# Side-chain replacements in a minibinder against a Paenibacillus XRE-family regulator

The target was a DNA-binding transcriptional regulator with an XRE-family HTH domain, from Paenibacillus.

Target sequence: MKNTDIQVLVGAKLRYLRKIKGLSQKEAAERVGVTDVYWGAVERGSRNLSIQSLGKLASALEVTVWELFRFEELEIDTEIHEKRQVAQIAHSLLLTRSLGESKMALDVLRRIFETLDNEKKIK

Starting binder sequence: MSLEEVLKEARELAKEIGKTESEKKMLLYMFAYMSQVAKNLLESGDEEALEKEIEGSKKALEEFLAAMKKEAEARKAAQ

Predicted starting complex, target first:
């Protein structure tokens, strides 16, 4: 898959889980008070849905929001595309913060990647 | 919880999350998602929506880290 758009990936996962539950888009949408058109747009990745609103849709499927970020069944993405997406999005997020907060957030991200790298070496 | 405290806890939990590949990827993808949403809001100039997204993102990250911490503690207690 050439596209690493995270919103498209999350939408595909939402569709996958809905189908496993045996729900139509309309049935899932009714559980949380949205339209089936809105639900379908989210599944296609065509709406800029807040993480909190995504959590409400996840509740219709009886999963937590972070389960929508488990993509193992979808076999999507390459490491290069993933790194590009993270870098671009981290840059945009940091622009919304103070200089001090941005420096601290960057240090945390750097440490997370260092920890992940060390885990690979140990295993 | 302040942003600084959330980030400090994320650093500590990253050591524990490093024990499962799936949890590492989930955290990375959550960051990517939240960053993309915030980027789009920043570009649109919807400052109120951006502030709400930042606060919602902190809460979502706190909940994820708390859940992973509980799961890690449960794994240790079972050994």
């Amino acid at each position: 898959m050439k596209n690493t758009d995270i919103q498209v990936l999350v939408g595909a996962k939402l569709r996958y889980l809905r189908k496993i539950k045996g729900l139509s888009q309309k049935e899932a949408a009714e559980r949380v008070g949205v339209t089936d058109v809105y639900w379908g747009a989210v599944e296609r990745g065509s709406r800029n849905l807040s993480i909190q609103s995504l959590g409400k849709l996840a509740s219709a499927l009886e999963v937590t929001v972070w389960e929508l970020f488990r993509f193992e069944e979808l076999e999507i993405d390459t490491e290069i595309h993933e790194k590009r997406q993270v870098a671009q999005i981290a840059h945009s997020l940091l622009l919304t913060r103070s200089l001090g907060e941005s420096k601290m957030a960057l240090d945390v991200l750097r440490r997370i990647f260092e920890t992940l790298d060390n885990e690979k070496k140990i295993k | 919880m302040s942003l600084e405290e959330v980030l400090k806890e994320a650093r500590e939990l990253a050591k524990e999350i490093g024990k499962t590949e799936s949890e590492k990827k989930m955290l990375l993808y959550m960051f990517a998602y939240m960053s993309q949403v915030a980027k789009n809001l920043l570009e649109s100039g919807d400052e109120e929506a951006l502030e709400k997204e930042i606060e919602g993102s902190k809460k979502a990250l706190e909940e994820f880290l708390a859940a992973m911490k509980k799961e890690a503690e449960a794994r240790k207690a079972a050994q």

All structures and binding outcomes were computed, and none came from measurement.

1. The replacement L42A shortened a leucine in binder helix 2 that had rested against target Thr96. The predicted consequence was roughly preserved binding, and the starting design remained the baseline. Ala42 made no lasting contact, and binder Glu4 and Arg11 lost their contacts with target Met104 and Arg111, respectively. These interactions probably contributed little.

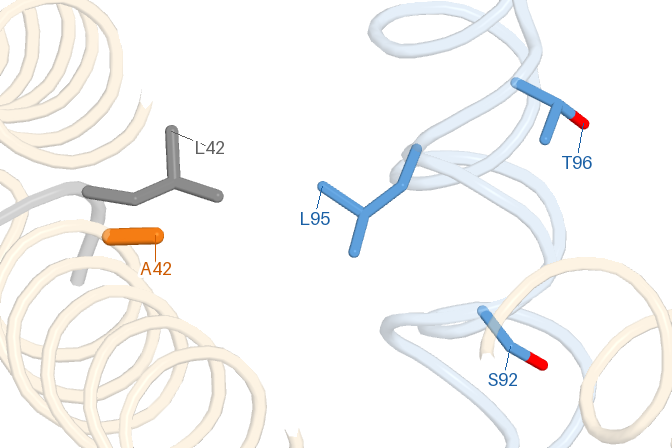
L42A beside target Ser92, Leu95 and Thr96, with the old side chain in gray, the new one in orange and target residues in blue. Dashes in these pictures mark polar contacts in a single prediction; only those that persist from model to model count as bonds in the text.

2. M30K put lysine in place of a helix 2 methionine that had packed against target Trp66 and Phe69. In brief, predicted binding was far worse. The design could not be placed reliably on the target, plausibly because a charged amine was costly to bury against two aromatic rings.

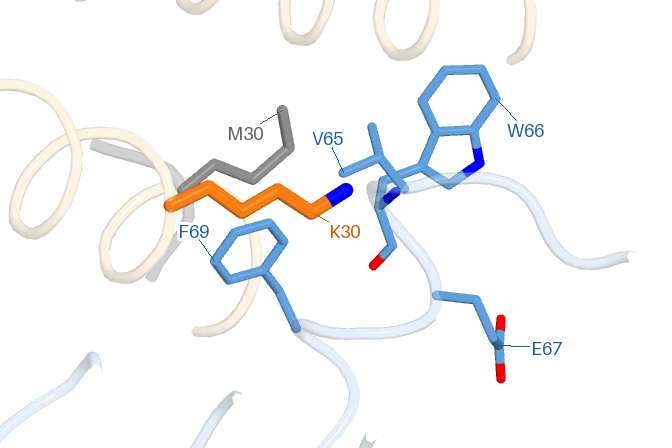
M30K, overlaid on the baseline pose, near target Trp66 and Phe69.

3. E53F replaced a helix 3 glutamate that had touched target Ser50 and hydrogen-bonded to the backbone of target Ile51. Given this replacement, the design was expected to fall short of the baseline. No dependable binding arrangement emerged. A bulky nonpolar ring may have been a poor partner for the serine hydroxyl and the exposed backbone beside it.

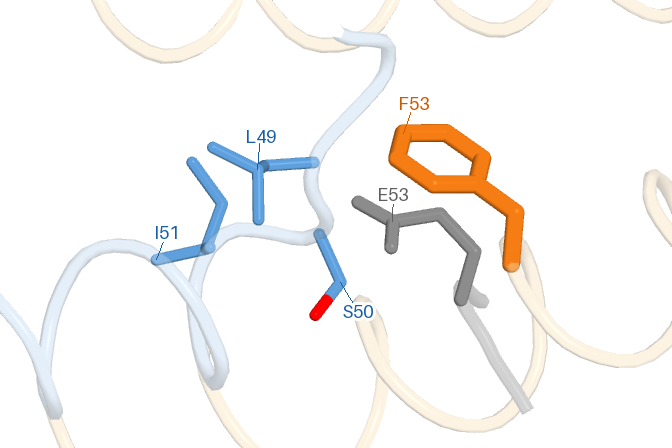
E53F with target Leu49, Ser50 and Ile51.

4. Y33L altered a helix 2 tyrosine that had nestled among target Ile6, Gln7, Val10, Ile51, Leu54 and Phe69 and hydrogen-bonded to the backbone of target Leu49. When introduced, it greatly impaired predicted binding and left the binder's position uncertain. Leucine was hydrophobic, but presumably lacked both the reach to fill this pocket and the polar tip to anchor there.

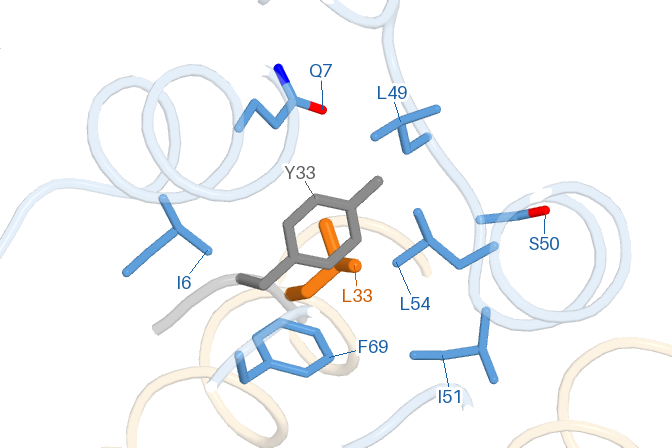
Y33L among target Ile6, Gln7, Leu49, Ile51, Leu54 and Phe69.

5. Y33A cut the same pocket-filling tyrosine back to a methyl group. The modelled consequence was severely weakened binding, again without a well-defined complex. Alanine was unlikely to clash with anything, so the loss of the tyrosine's own interactions was the simplest explanation.

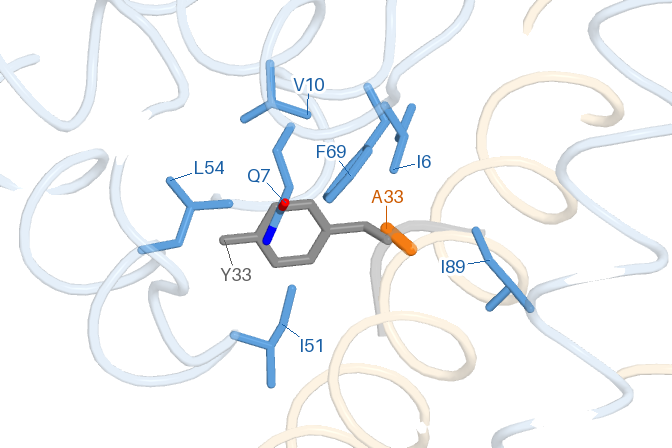
Y33A, overlaid on the baseline pose, among target Ile6, Val10, Ile51, Leu54 and Phe69.

6. F31M/E53D changed a helix 2 phenylalanine that had grazed target Ile89, together with the helix 3 glutamate at target Ser50 and Ile51. In a word, the prediction was better, and this design became the baseline. Met31 had no persistent partner, and Asp53 only brushed target Ser50 and Ile51. Binder Glu4, Arg11 and Leu28 also lost contact with target Met104, Arg111 and Phe113, respectively. The contacts did not explain the gain, and neither replacement could be credited alone.

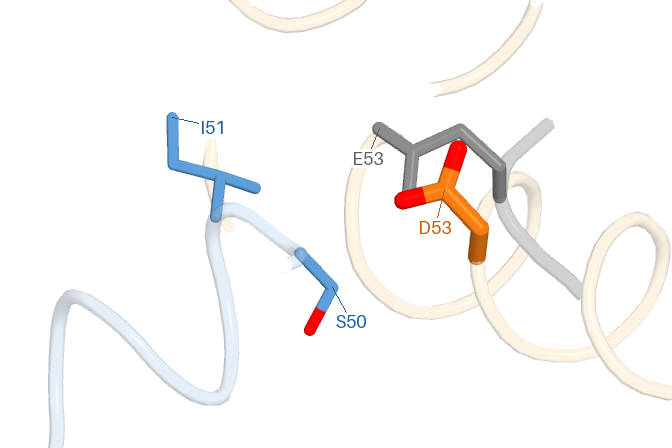
E53D beside target Ser50 and Ile51.

7. Y33K replaced the tyrosine that, in the new baseline, still occupied the pocket around target Ile6, Val10, Leu54 and Phe69 and bonded to the target's Leu49 backbone. With lysine there, binding was expected to fall far short of the baseline. No reliable pose was found. Lysine offered length, but probably could neither reproduce the ring's packing nor satisfy its charge in such nonpolar surroundings.

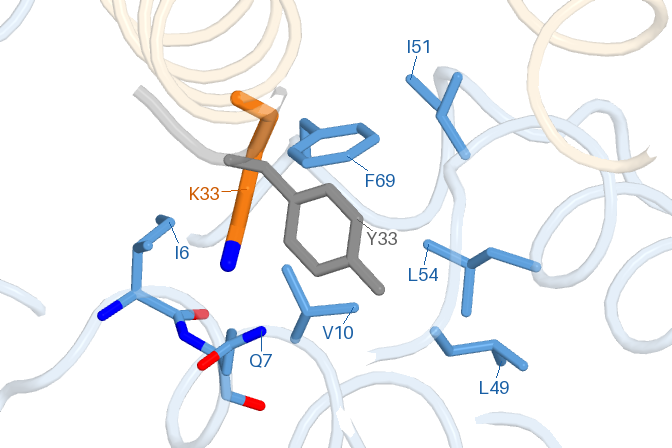
Y33K, overlaid on the baseline pose, among target Ile6, Val10, Leu49, Leu54 and Phe69.

8. M30L/A67W changed the methionine lying on target Trp66 and Phe69 and a helix 3 alanine that had also touched Trp66. Introduced together, they had little effect on predicted binding and were not retained. Leu30 kept both aromatic partners and added target Ile51, while Trp67 lay against target Trp66. Hydrophobic cover of this patch was apparently maintained, although the two effects could not be separated.

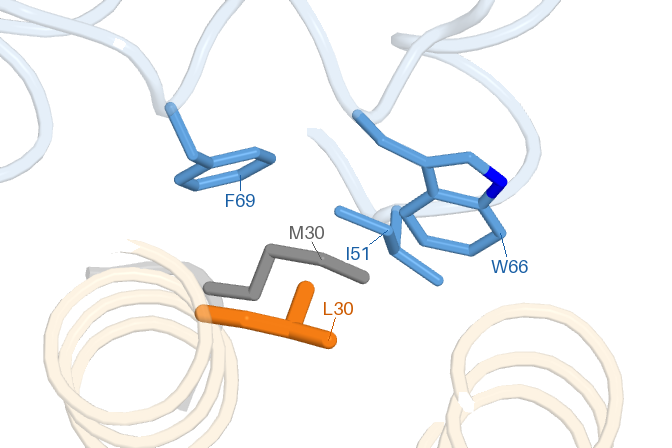
M30L with target Ile51, Trp66 and Phe69.

9. L7F enlarged a helix 1 leucine that had no consistent target contact in the baseline. The predicted consequence was strengthened binding, and the replacement was carried forward. Phe7 had no consistent contact either, so direct interactions did not account for the result. An effect on packing among the binder's own helices was one possibility.

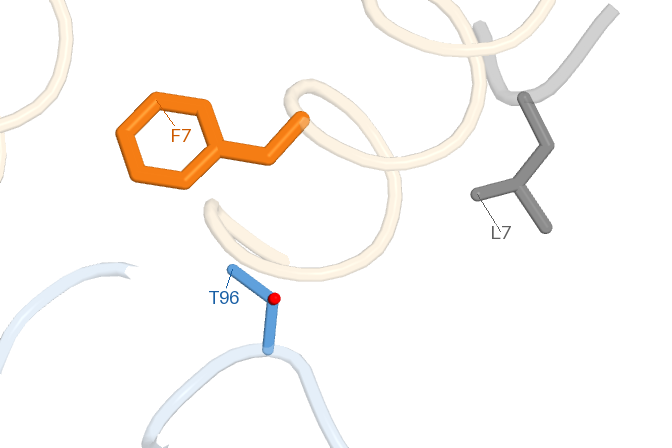
L7F and target Thr96, with the earlier binder overlaid on the new pose.

10. Q36K replaced a helix 2 glutamine that had touched target Thr4 and hydrogen-bonded to target Gln88. The design was expected to roughly equal the baseline, which was kept. The binder shifted, and Lys36 formed a salt bridge with target Asp5 while leaning on target Ile6 and Gln7. The new interactions may simply have offset those given up.

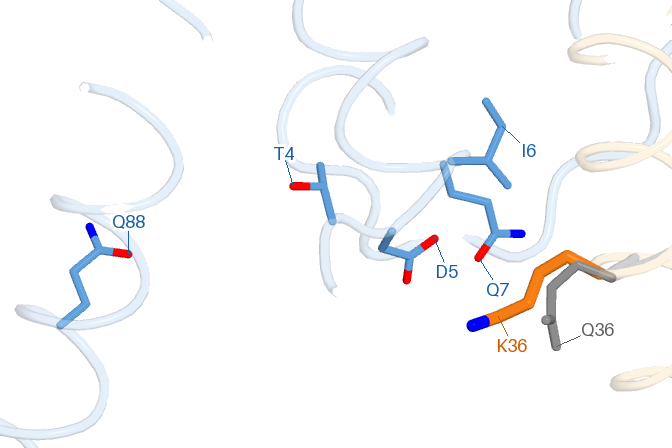
Q36K with target Thr4, Asp5, Ile6, Gln7 and Gln88.

11. Q36N shortened the same glutamine, the partner of target Thr4 and Gln88, by one methylene. In this binder it greatly improved predicted binding, and the design became the baseline. Asn36 lay against target Asn3 and hydrogen-bonded to target Gln7, while the backbone of binder Val37 lost its hydrogen bond to target Asn48. The shorter amide probably fitted the polar groups near the target's N terminus better, with less flexibility to lose on binding.

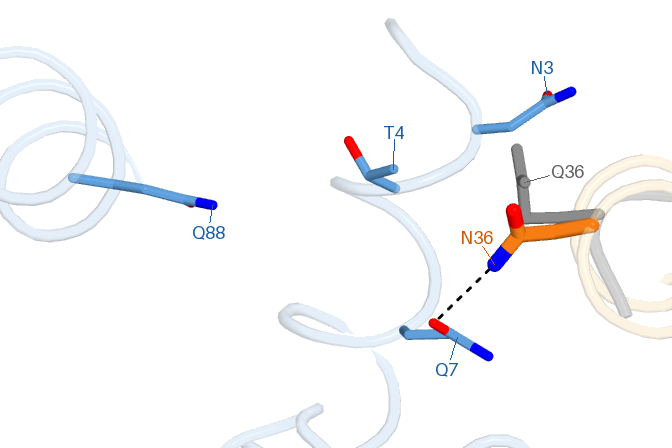
Q36N with target Asn3, Thr4, Gln7 and Gln88.

12. V37Y/L41W placed two aromatic residues in helix 2, where Val37 had contacted target Leu49 and Leu41 had skimmed target Asn48. In short, the computed outcome was far worse. Tyr37 spread across target Asn48, Leu49 and Ser50, and Trp41 found no stable partner. The binder moved, and its Tyr29 lost contact with target Met1. Added bulk beside this target loop may have displaced the helix, though neither replacement was tested alone.

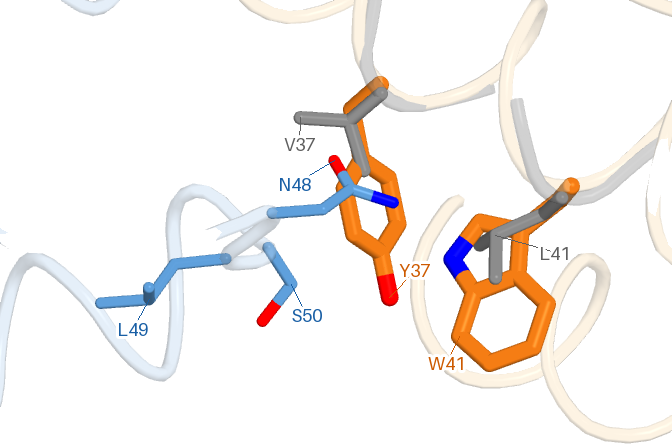
V37Y/L41W near target Asn48, Leu49 and Ser50, with the earlier binder overlaid on the new pose.

13. D53I substituted a branched hydrocarbon for the aspartate that had lightly touched target Ser50 and Ile51. The predicted consequence was much weaker binding, with no trustworthy placement of the binder. Together with E53F, this suggested that the site preferred a polar, perhaps acidic, side chain. The sparse contacts of Asp53 did not by themselves explain so large a loss.

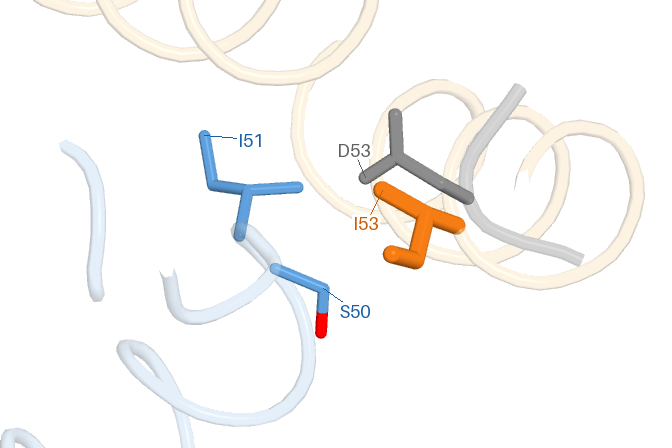
D53I, overlaid on the baseline pose, beside target Ser50 and Ile51.

14. M26E introduced a charge in helix 2, where methionine had lain across target Trp66, Phe69 and Arg70. Summed up, predicted binding was far worse. Glu26 formed a salt bridge with target Arg70 but left both aromatic rings, and binder Ser22 lost its hydrogen bonds to target Arg70 and Glu72. The ion pair apparently could not repay the lost packing and hydrogen bonds.

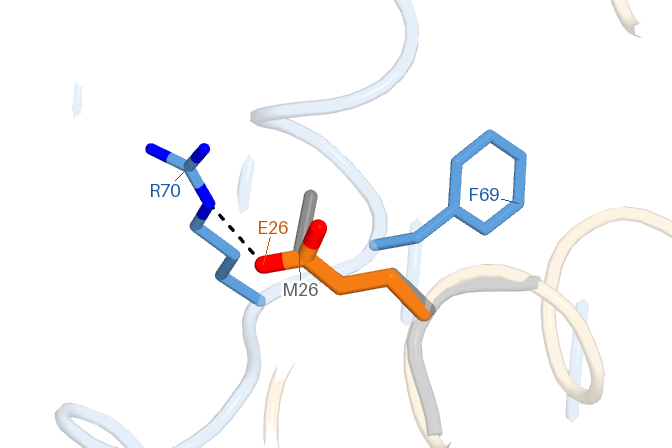
M26E near target Phe69 and Arg70, with the earlier binder overlaid on the new pose.

15. Y33L was repeated in the current baseline, whose tyrosine contacted target Ile6, Gln7, Val10, Leu54 and Phe69 and bonded to the target's Leu49 backbone. Given leucine, the design was expected to bind far less well than the baseline. Its pose was again unresolved, suggesting that gains elsewhere had not relieved the dependence on tyrosine.

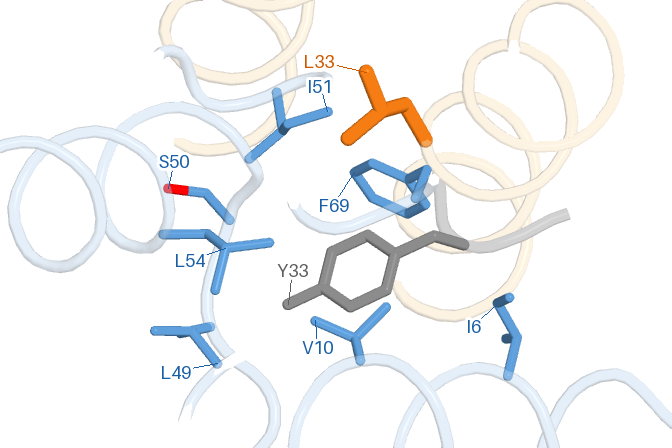
Y33L, overlaid on the baseline pose, among target Ile6, Val10, Leu49, Leu54 and Phe69.

16. M30L, this time alone, replaced the methionine resting on target Trp66 and Phe69. Once introduced, it sharply impaired modelled binding. Leu30 touched target Ile51 and Phe69 but no longer Trp66, a loss that probably mattered. Leucine had kept that contact in M30L/A67W, but that design also lacked L7F and Q36N, so its tolerance could not be assigned to Trp67 alone.

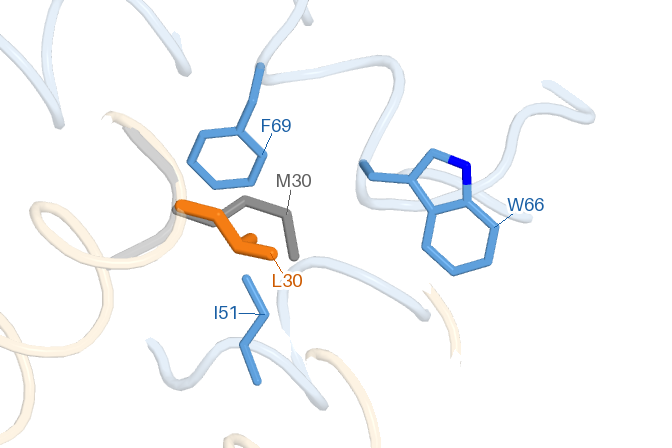
M30L beside target Ile51, Trp66 and Phe69.

The best overall was design 11, which carried L7F/F31M/Q36N/E53D. It had a confidently modelled interface and was predicted to bind far better than the starting binder.

Final binder sequence: MSLEEVFKEARELAKEIGKTESEKKMLLYMMAYMSNVAKNLLESGDEEALEKDIEGSKKALEEFLAAMKKEAEARKAAQ

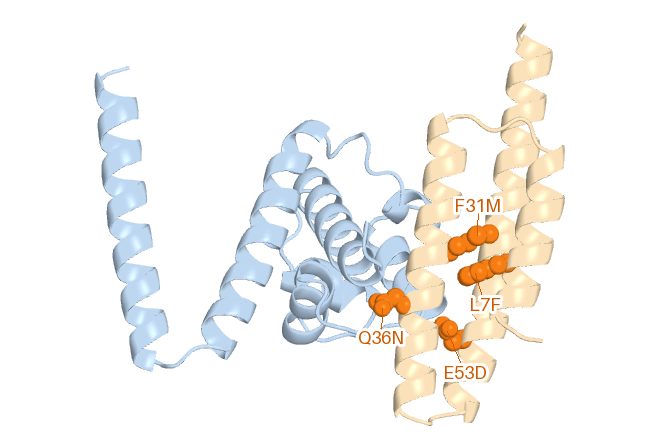
The whole final complex, with the target in pale blue, the binder in pale orange and the side chains of L7F/F31M/Q36N/E53D as orange spheres.

The predictions favored an interface carried by binder helix 2, with Tyr33 filling the pocket of target Ile6, Val10, Leu54 and Phe69 and bonding to the target's Leu49 backbone. They favored flexible, nonpolar methionines at binder positions 26 and 30 against target Trp66 and Phe69, a short amide at 36 facing target Gln7, and an acidic residue at 53 near target Ser50. Binder Phe7 and Met31 were retained without steady target contact. Binder Ser22 and Asn40 supplied further hydrogen bonds, and Tyr29, Met34 and helix 3 added packing, although these contributions were not tested individually.

The predictions disfavored leucine, alanine or lysine at binder position 33, the charges tried at 26 and 30, leucine alone at 30, hydrophobic residues at 53, and paired bulky aromatics at 37 and 41. In neither design that gained a salt bridge did predicted binding improve.